The starting design, an 82-residue minibinder, lay against an acylphosphatase from Hyphomicrobiales with two helices and an extended N-terminal loop. All structures were computed rather than measured, as was every judgment that a change raised, lowered or preserved binding.

Target sequence: MSSKLATRLLIRGRVQSVGYRAWFAAEAERRRLTGWVRNRRDGSVEALILAPAETLHDLIEASRSGPPAARVTEVAFSEEDVQESEAGPGFDVRPTA

Starting design: DNNGKGPTYVFPVVSPALGRLRLSLGIAIAMFQAAQYMLRRALRRGDEEMARELRERLEVIERIIEKYARKVAEQARREQQQ

Backbone model:
Amino acid sequence: MSSKLATRLLIRGRVQSVGYRAWFAAEAERRRLTGWVRNRRDGSVEALILAPAETLHDLIEASRSGPPAARVTEVAFSEEDVQESEAGPGFDVRPTA
Amino acid sequence: DNNGKGPTYVFPVVSPALGRLRLSLGIAIAMFQAAQYMLRRALRRGDEEMARELRERLEVIERIIEKYARKVAEQARREQQQ
């Protein structure tokens, strides 16, 4: 079995076109996390990350603010198992979905 | 099963200083509940490696909960003294 524990974040508010994805990727890369971030067509930002609990807590907290131009109104998360193939090495900014 | 996905936890964003600490505690409590759900799922599936990882994760989350519970109590006491 090659499942990995992953956290999915959904960030809502004024979060697109304000540098949120770049900010999130920088935070994840600074912490050497694997995963990805993307815009959603519904206006939200979605991320999938593999992170230890203390790091995850810090990142969820930081995501409530985001970069200076962002106006976050909601952060949602869930835990899920994912196939190892769904998380490549490093952290990626993916196309809008 | 829900395609391997546990429950979703949602947190609104706005609070004064004590409210921020209580929200940070709330995040840790939700993380605990999410890890418990995934542990029960791993046990039902016989995924012993995932179960071991989740038990260790729960111990870390408990320490985070204790940390923020103390911070909330300290801040509440500080505000009562003003």

The binder's loop ran along the target from E74 to D81, forming backbone hydrogen bonds. Helix 1 crossed the target helix spanning A53 to R64 and reached target F77 and D81, while helix 2 covered target S3 to L5, A53, E54 and H57. Each mutant was made from, and compared with, the best design so far, here called the working design.

The first mutant carried R57T in helix 2. The arginine had packed against target L5 and A53, hydrogen-bonded to the backbone of target A51 and formed a salt bridge with target E79. The mutant was predicted to be strongly affinity-lowering and was discarded. It could not be placed reliably on the target, probably because threonine is too short to replace these interactions and is less suited to a helix.

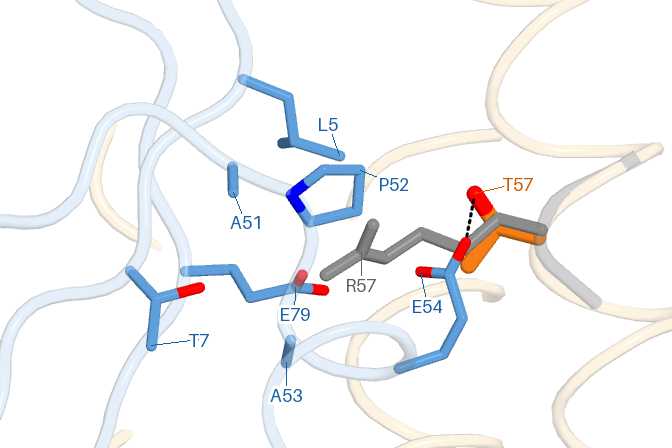
R57T near target L5, A51, A53 and E79, with the old side chain in gray, the new one in orange and target residues in blue. Each close-up shows one of several predicted models, with close polar atoms joined by dashes; the text counts only contacts that most of the models share.

L23Q altered a helix 1 leucine that rested against target R64. With this substitution, binding was expected to strengthen, and the mutant became the working design. Glutamine kept the packing and added a hydrogen bond to R64, suggesting that an amide suits this charged neighbor better than a hydrocarbon does. Elsewhere, binder V13 and D47 gained hydrogen bonds to target T73 and S3, respectively.

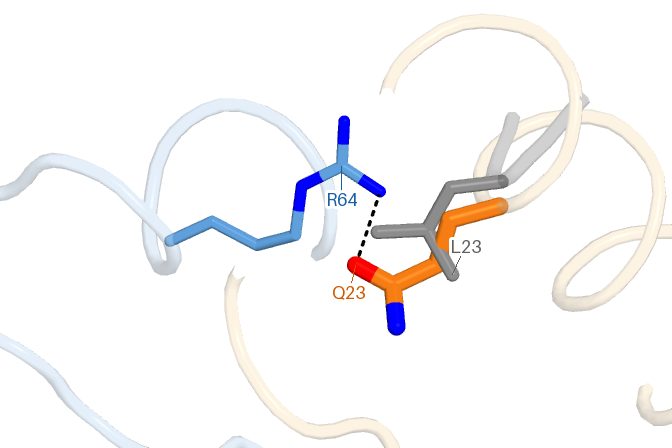
L23Q beside target R64.

A28K and V60W were introduced together. A28, in helix 1, had only grazed target H57, and V60, in helix 2, had packed on target A53 and E54. The modelled grip was far looser than that of the working design, and no dependable pose emerged. Either larger side chain may have crowded the target helix.

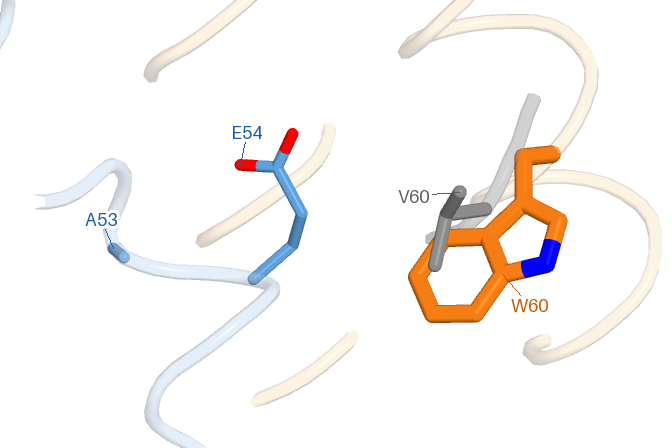
V60W beside target A53 and E54.

G6R was paired with R57K, changing a loop glycine that shared a backbone hydrogen bond with target E79 and the arginine that bridged target A51 and E79. Modeling suggested a large loss of affinity. R6 formed a salt bridge with target D81, but binder G4 lost its backbone bond to that residue. K57 kept the packing and salt bridge but lacked the bond to A51. Either a disturbed loop or the missing guanidinium group could have been responsible.

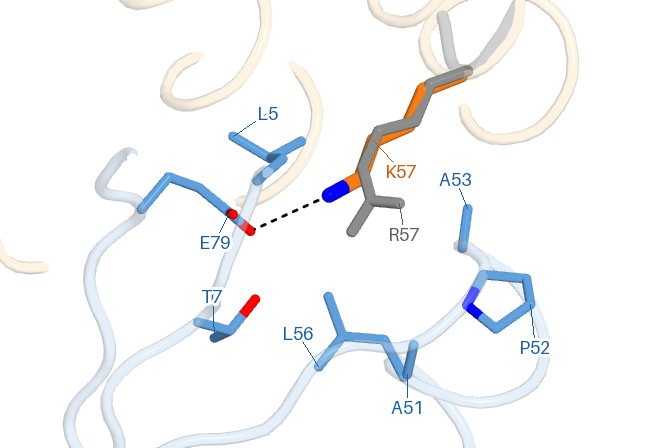
R57K among target L5, A51, A53 and E79.

Y9M and I64F replaced a loop tyrosine, which packed on target F77 and bonded to its backbone, and a helix 2 isoleucine touching target A53, E54 and H57. The pair was scored in the predictions as sharply affinity-lowering. No convincing complex was obtained, so the loss of one aromatic ring could not be separated from possible crowding by the other.

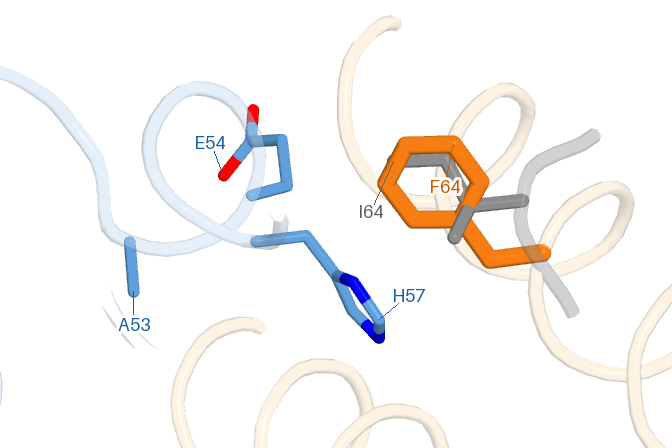
I64F facing target A53, E54 and H57.

The next mutant combined K5A and M50R. Loop residue K5 had touched target S78 and E80 while lying near the like-charged target R8, and M50 in helix 2 had packed along target S3, K4 and L5. Binding was expected to weaken greatly. A5 made little contact. R50 hydrogen-bonded to target S3 and paired with target D81, but both it and binder L54 lost contact with target L5. The new polar bonds apparently did not offset the packing lost at the two sites.

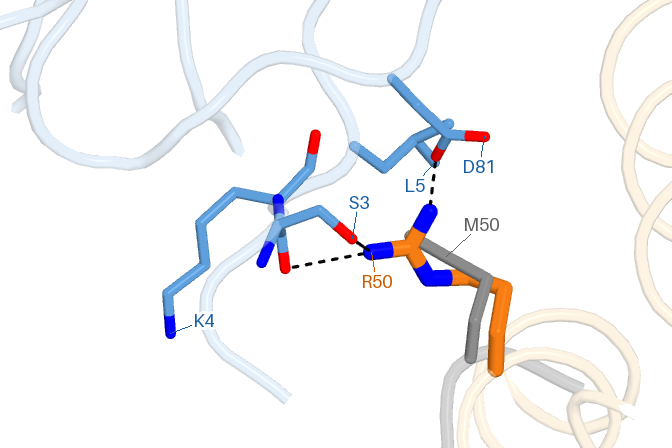
M50R near target S3, K4, L5 and D81.

I27L and E49D changed a helix 1 residue lying on target H57, I60 and R64 and a helix 2 residue that brushed target S2. The binder was predicted to hold the target more loosely. L27 retained H57 and I60 but exchanged R64 for target E61 and F77, and D49 made no lasting contact. Binder I64 also left target A53. These shifts did not clearly explain the decline.

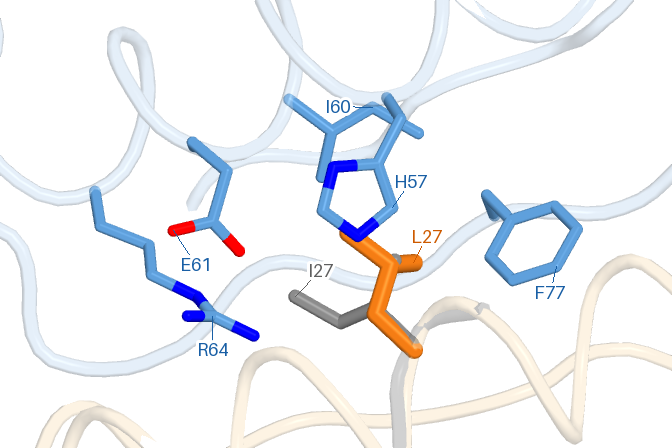
I27L among target H57, I60, E61, R64 and F77.

T8S, at a loop position lightly touching target A76 to S78, was combined with R57P, at the arginine spanning target L5, A51, A53 and E79. Modeling indicated a steep fall in affinity, with no reliable placement. Proline was the more plausible cause, since it lacks arginine's reach and tends to break helices, although it was not tested alone.

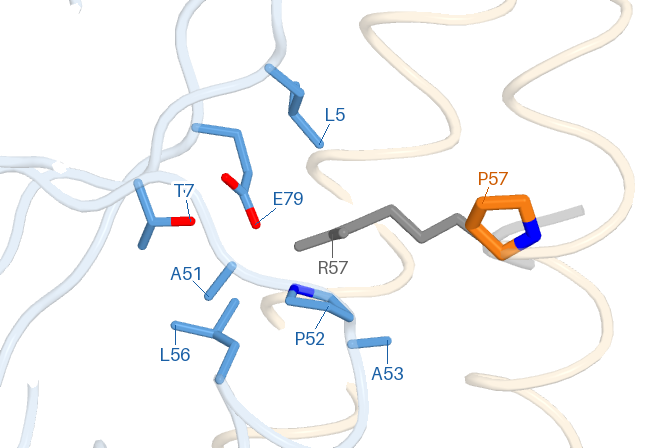
R57P, overlaid on the working design's pose, near target L5, A51, A53 and E79.

M50V shortened the helix 2 methionine that covered target S3, K4 and L5. The mutant was classed computationally as strongly affinity-lowering. Valine only skimmed S3, while binder M38 and D47 lost their contacts with target D81 and S3, respectively. The position appeared to need a side chain long enough to lie along the target strand.

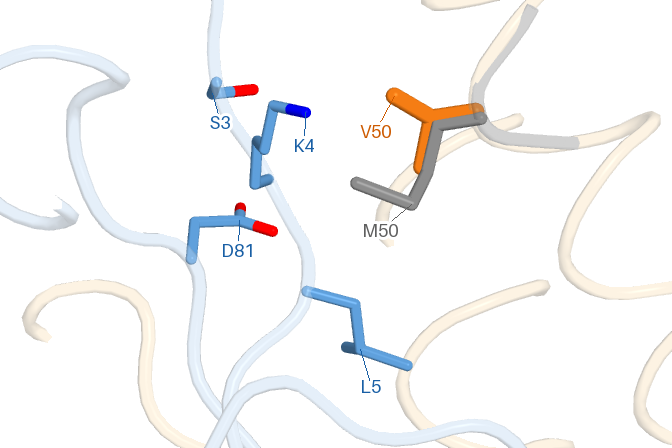
M50V near target S3, K4, L5 and D81.

P7V and I27K altered a loop proline in marginal contact with target F77 to E79 and the isoleucine on target H57, I60 and R64. With both applied, binding was expected to be far weaker, and the pose was left uncertain. A charge placed against I60 and near R64 would probably be unfavorable, though removing the proline may also have loosened the loop.

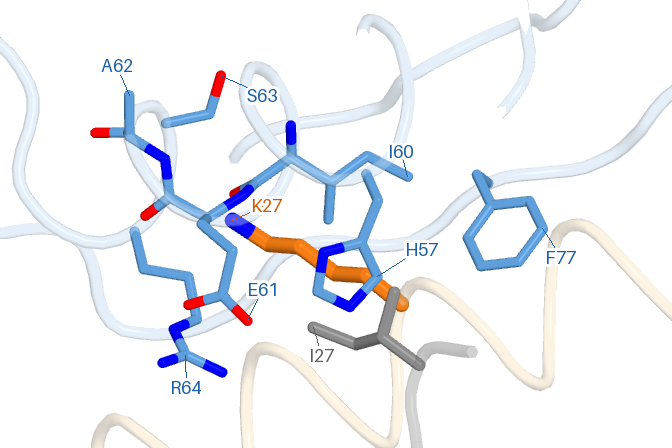
I27K, overlaid on the working design's pose, near target H57, I60, E61 and R64.

F11Y was tested with I64H. F11 had packed on target F77 and shared a backbone bond with target V75, and I64 had contacted target A53, E54 and H57. The predicted grip was much looser. Y11 had no persistent contact, H64 kept only E54, and the neighboring loop residues Y9, V10 and V13 each lost an interaction. Both substitutions added polarity where nonpolar packing may have been needed.

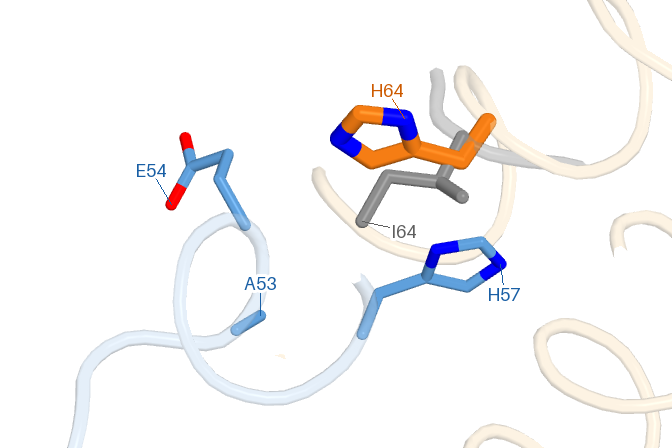
I64H facing target A53, E54 and H57.

K5A was next combined with Q23L, removing the lysine on target S78 and E80 and the glutamine bonded to target R64. Modeling suggested that the binder lost affinity. A5 had no stable contact, L23 only packed on R64, and binder G4 and V13 lost their backbone bonds to the target. This agreed with the earlier advantage of glutamine, although K5A may have contributed.

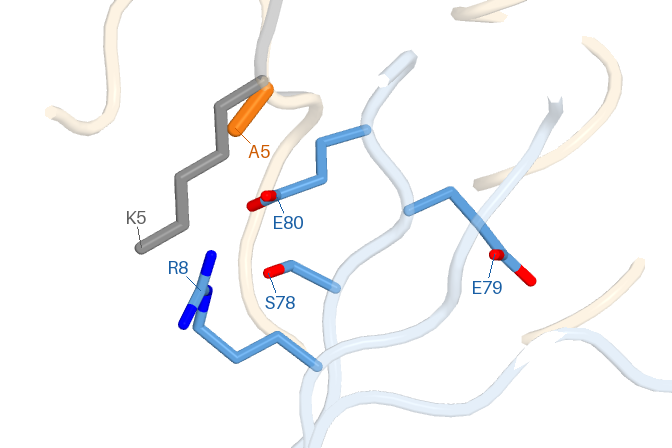
K5A near target R8, S78, E79 and E80.

V10M and A34G changed a loop valine on target E74 and A76 and a helix 1 alanine against target E79. The pair was computed to be affinity-enhancing, and both substitutions entered the working design. M10 kept the same partners, G34 scarcely touched E79, and binder I27 gained contact with target F77. Binder R57 lost its salt bridge to E79, and D47 its bond to target S3. Helix 1 may have settled differently, but the contacts credited neither substitution clearly.

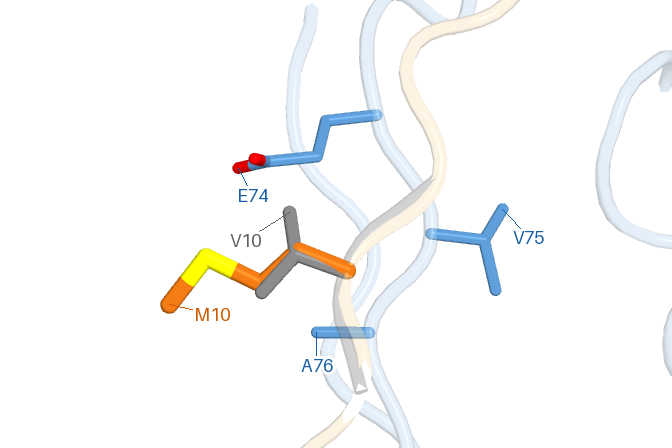
V10M beside target E74, V75 and A76.

P12D and A35L affected peripheral residues: P12, in the loop, brushed target T73 and E74, and A35, in helix 1, brushed target E79. Binding was expected to weaken sharply, and no trustworthy pose was found. Aspartate may have been repelled by E74, or leucine may have lacked room beside E79.

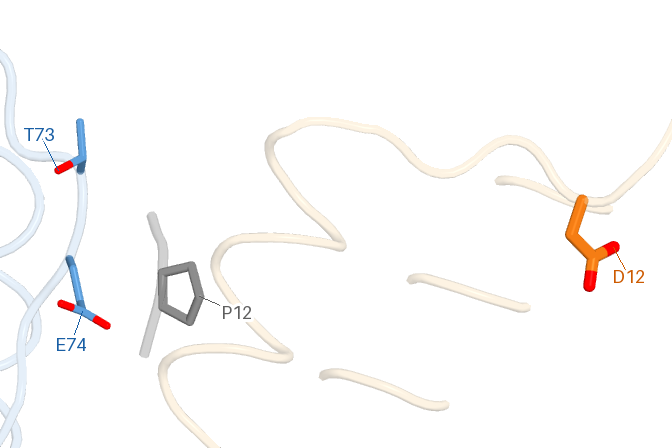
P12D, overlaid on the working design's pose, near target T73 and E74.

A28T enlarged the helix 1 alanine at the edge of target H57. The modelled binder held the target far less tightly, even though threonine formed a hydrogen bond to H57. The contacts did not account for the loss, but a β-branched residue may fit poorly in a helix so near the target.

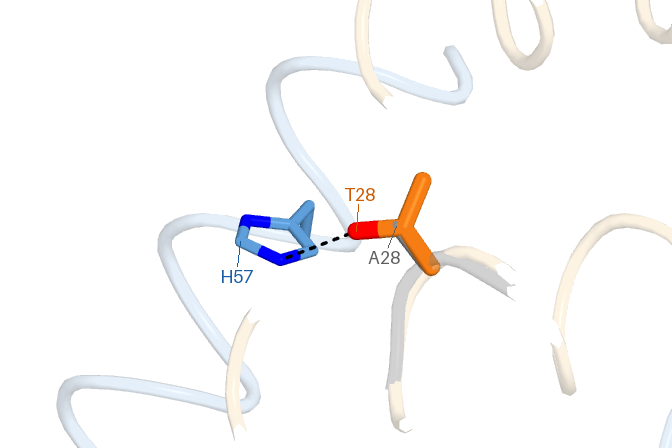
A28T beside target H57.

M50R was then paired with Q75E, replacing the methionine on target S3 to L5 and a helix 2 glutamine with no regular target contact. Modeling suggested that affinity was roughly retained, and the working design was kept. R50 again bonded to target S3 and D81 and this time also packed on target L5, although binder L54 lost that contact. Arginine thus seemed tolerable here, and the earlier decline may have reflected K5A or the different background.

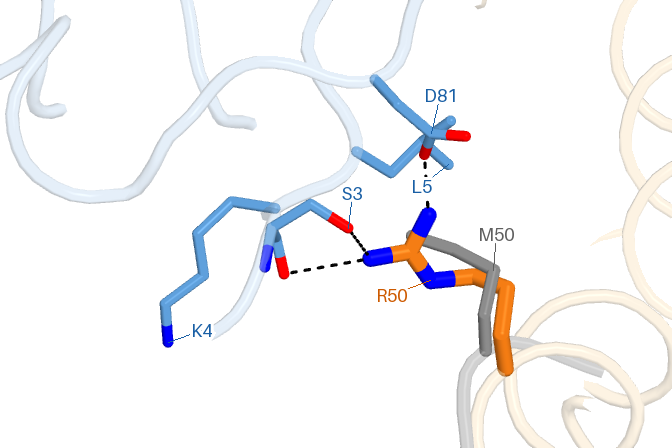
M50R alongside target S3, K4, L5 and D81.

A28R and M31L were both in helix 1, where A28 grazed target H57 and M31 packed on target A53, L56, H57 and F77. The prediction marked the pair as strongly affinity-lowering. R28 packed on and hydrogen-bonded to H57, but binder S24 and I27 lost their contacts with it, and L31 reached only A53 and F77. Arginine may have displaced the packing around the histidine, and leucine may have lacked methionine's reach.

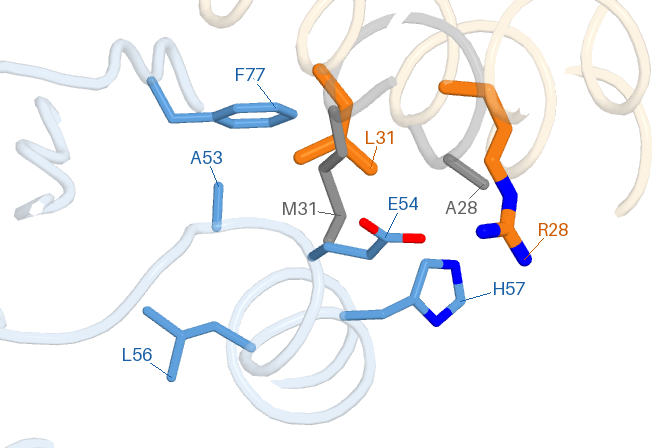
M31L and A28R near target A53, L56, H57 and F77.

Y9R and R57K replaced the tyrosine on target F77 and the arginine that still contacted target L5, A53 and the A51 backbone. Binding was expected to weaken greatly, and the complex could not be modelled with confidence. The result was consistent with a need for arginine at binder position 57, but losing the aromatic contact with F77 was also a possible cause.

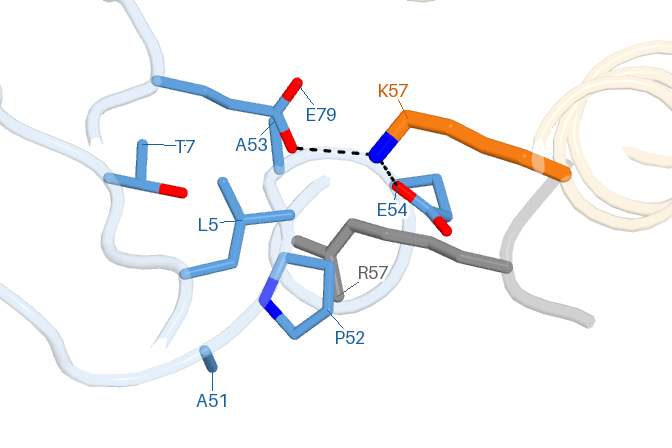
R57K near target L5, A51, A53 and E79.

A30K and E62R changed a helix 1 alanine on target F77 and a helix 2 glutamate with no sustained target contact. The binder was predicted to grip the target more tightly, and both substitutions were adopted. K30 packed on F77, presumably through its aliphatic stem, and R62 remained off the interface. Binder R45 gained a salt bridge with target D81 and I27 reached target E61, while loop residues G4, K5 and G6 lost contacts with target E79 to D81. Added positive charge may have suited this acidic surface, but neither substitution was isolated.

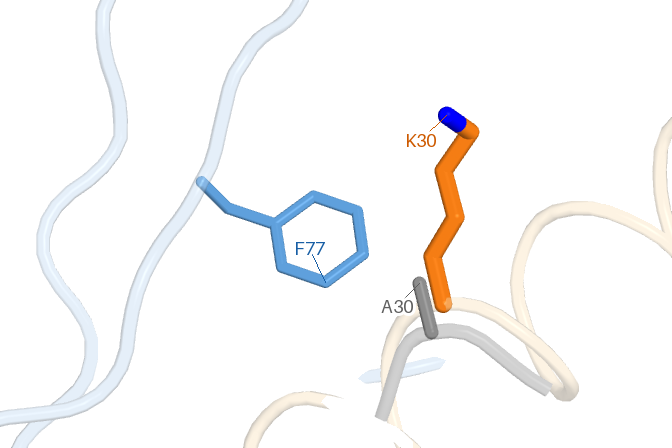
A30K beside target F77.

This mutant was the best design overall. It carried V10M, L23Q, A30K, A34G and E62R, and its predicted binding was far better than at the start, with a confidently modelled interface formed by the two helices.

Final design: DNNGKGPTYMFPVVSPALGRLRQSLGIAIKMFQGAQYMLRRALRRGDEEMARELRERLEVIRRIIEKYARKVAEQARREQQQ

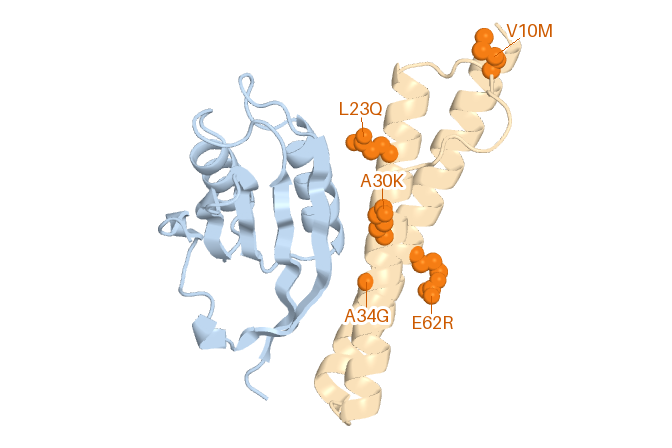
The final complex, with the target in pale blue, the binder in pale orange and side chains that differ from the start as orange spheres.

Overall, the predictions favored a nonpolar core bordered by polar contacts. Binder I27 and M31 covered target L56, H57, I60 and F77, with K30 also on F77. Binder M38, M50 and L54 lay on target L5, and V60, I64 and Y68 lined the target helix. At the border, the models favored glutamine at binder position 23 for target R64, and retained S24 for target H57 and E61, and R41 and R45 for target D81. Binder position 57 was best served by arginine, which packed on target L5 and A53 and bonded to the A51 backbone; its salt bridge appeared dispensable. Position 50 called for a long side chain, and position 28 for alanine.

The predictions disfavored shortening binder residues 50 or 57, or enlarging residue 28, even when that added a hydrogen bond. Evidence from paired substitutions also argued, less firmly, against charge at binder position 27, large rings at 60 or 64, and replacing the loop aromatics Y9 and F11.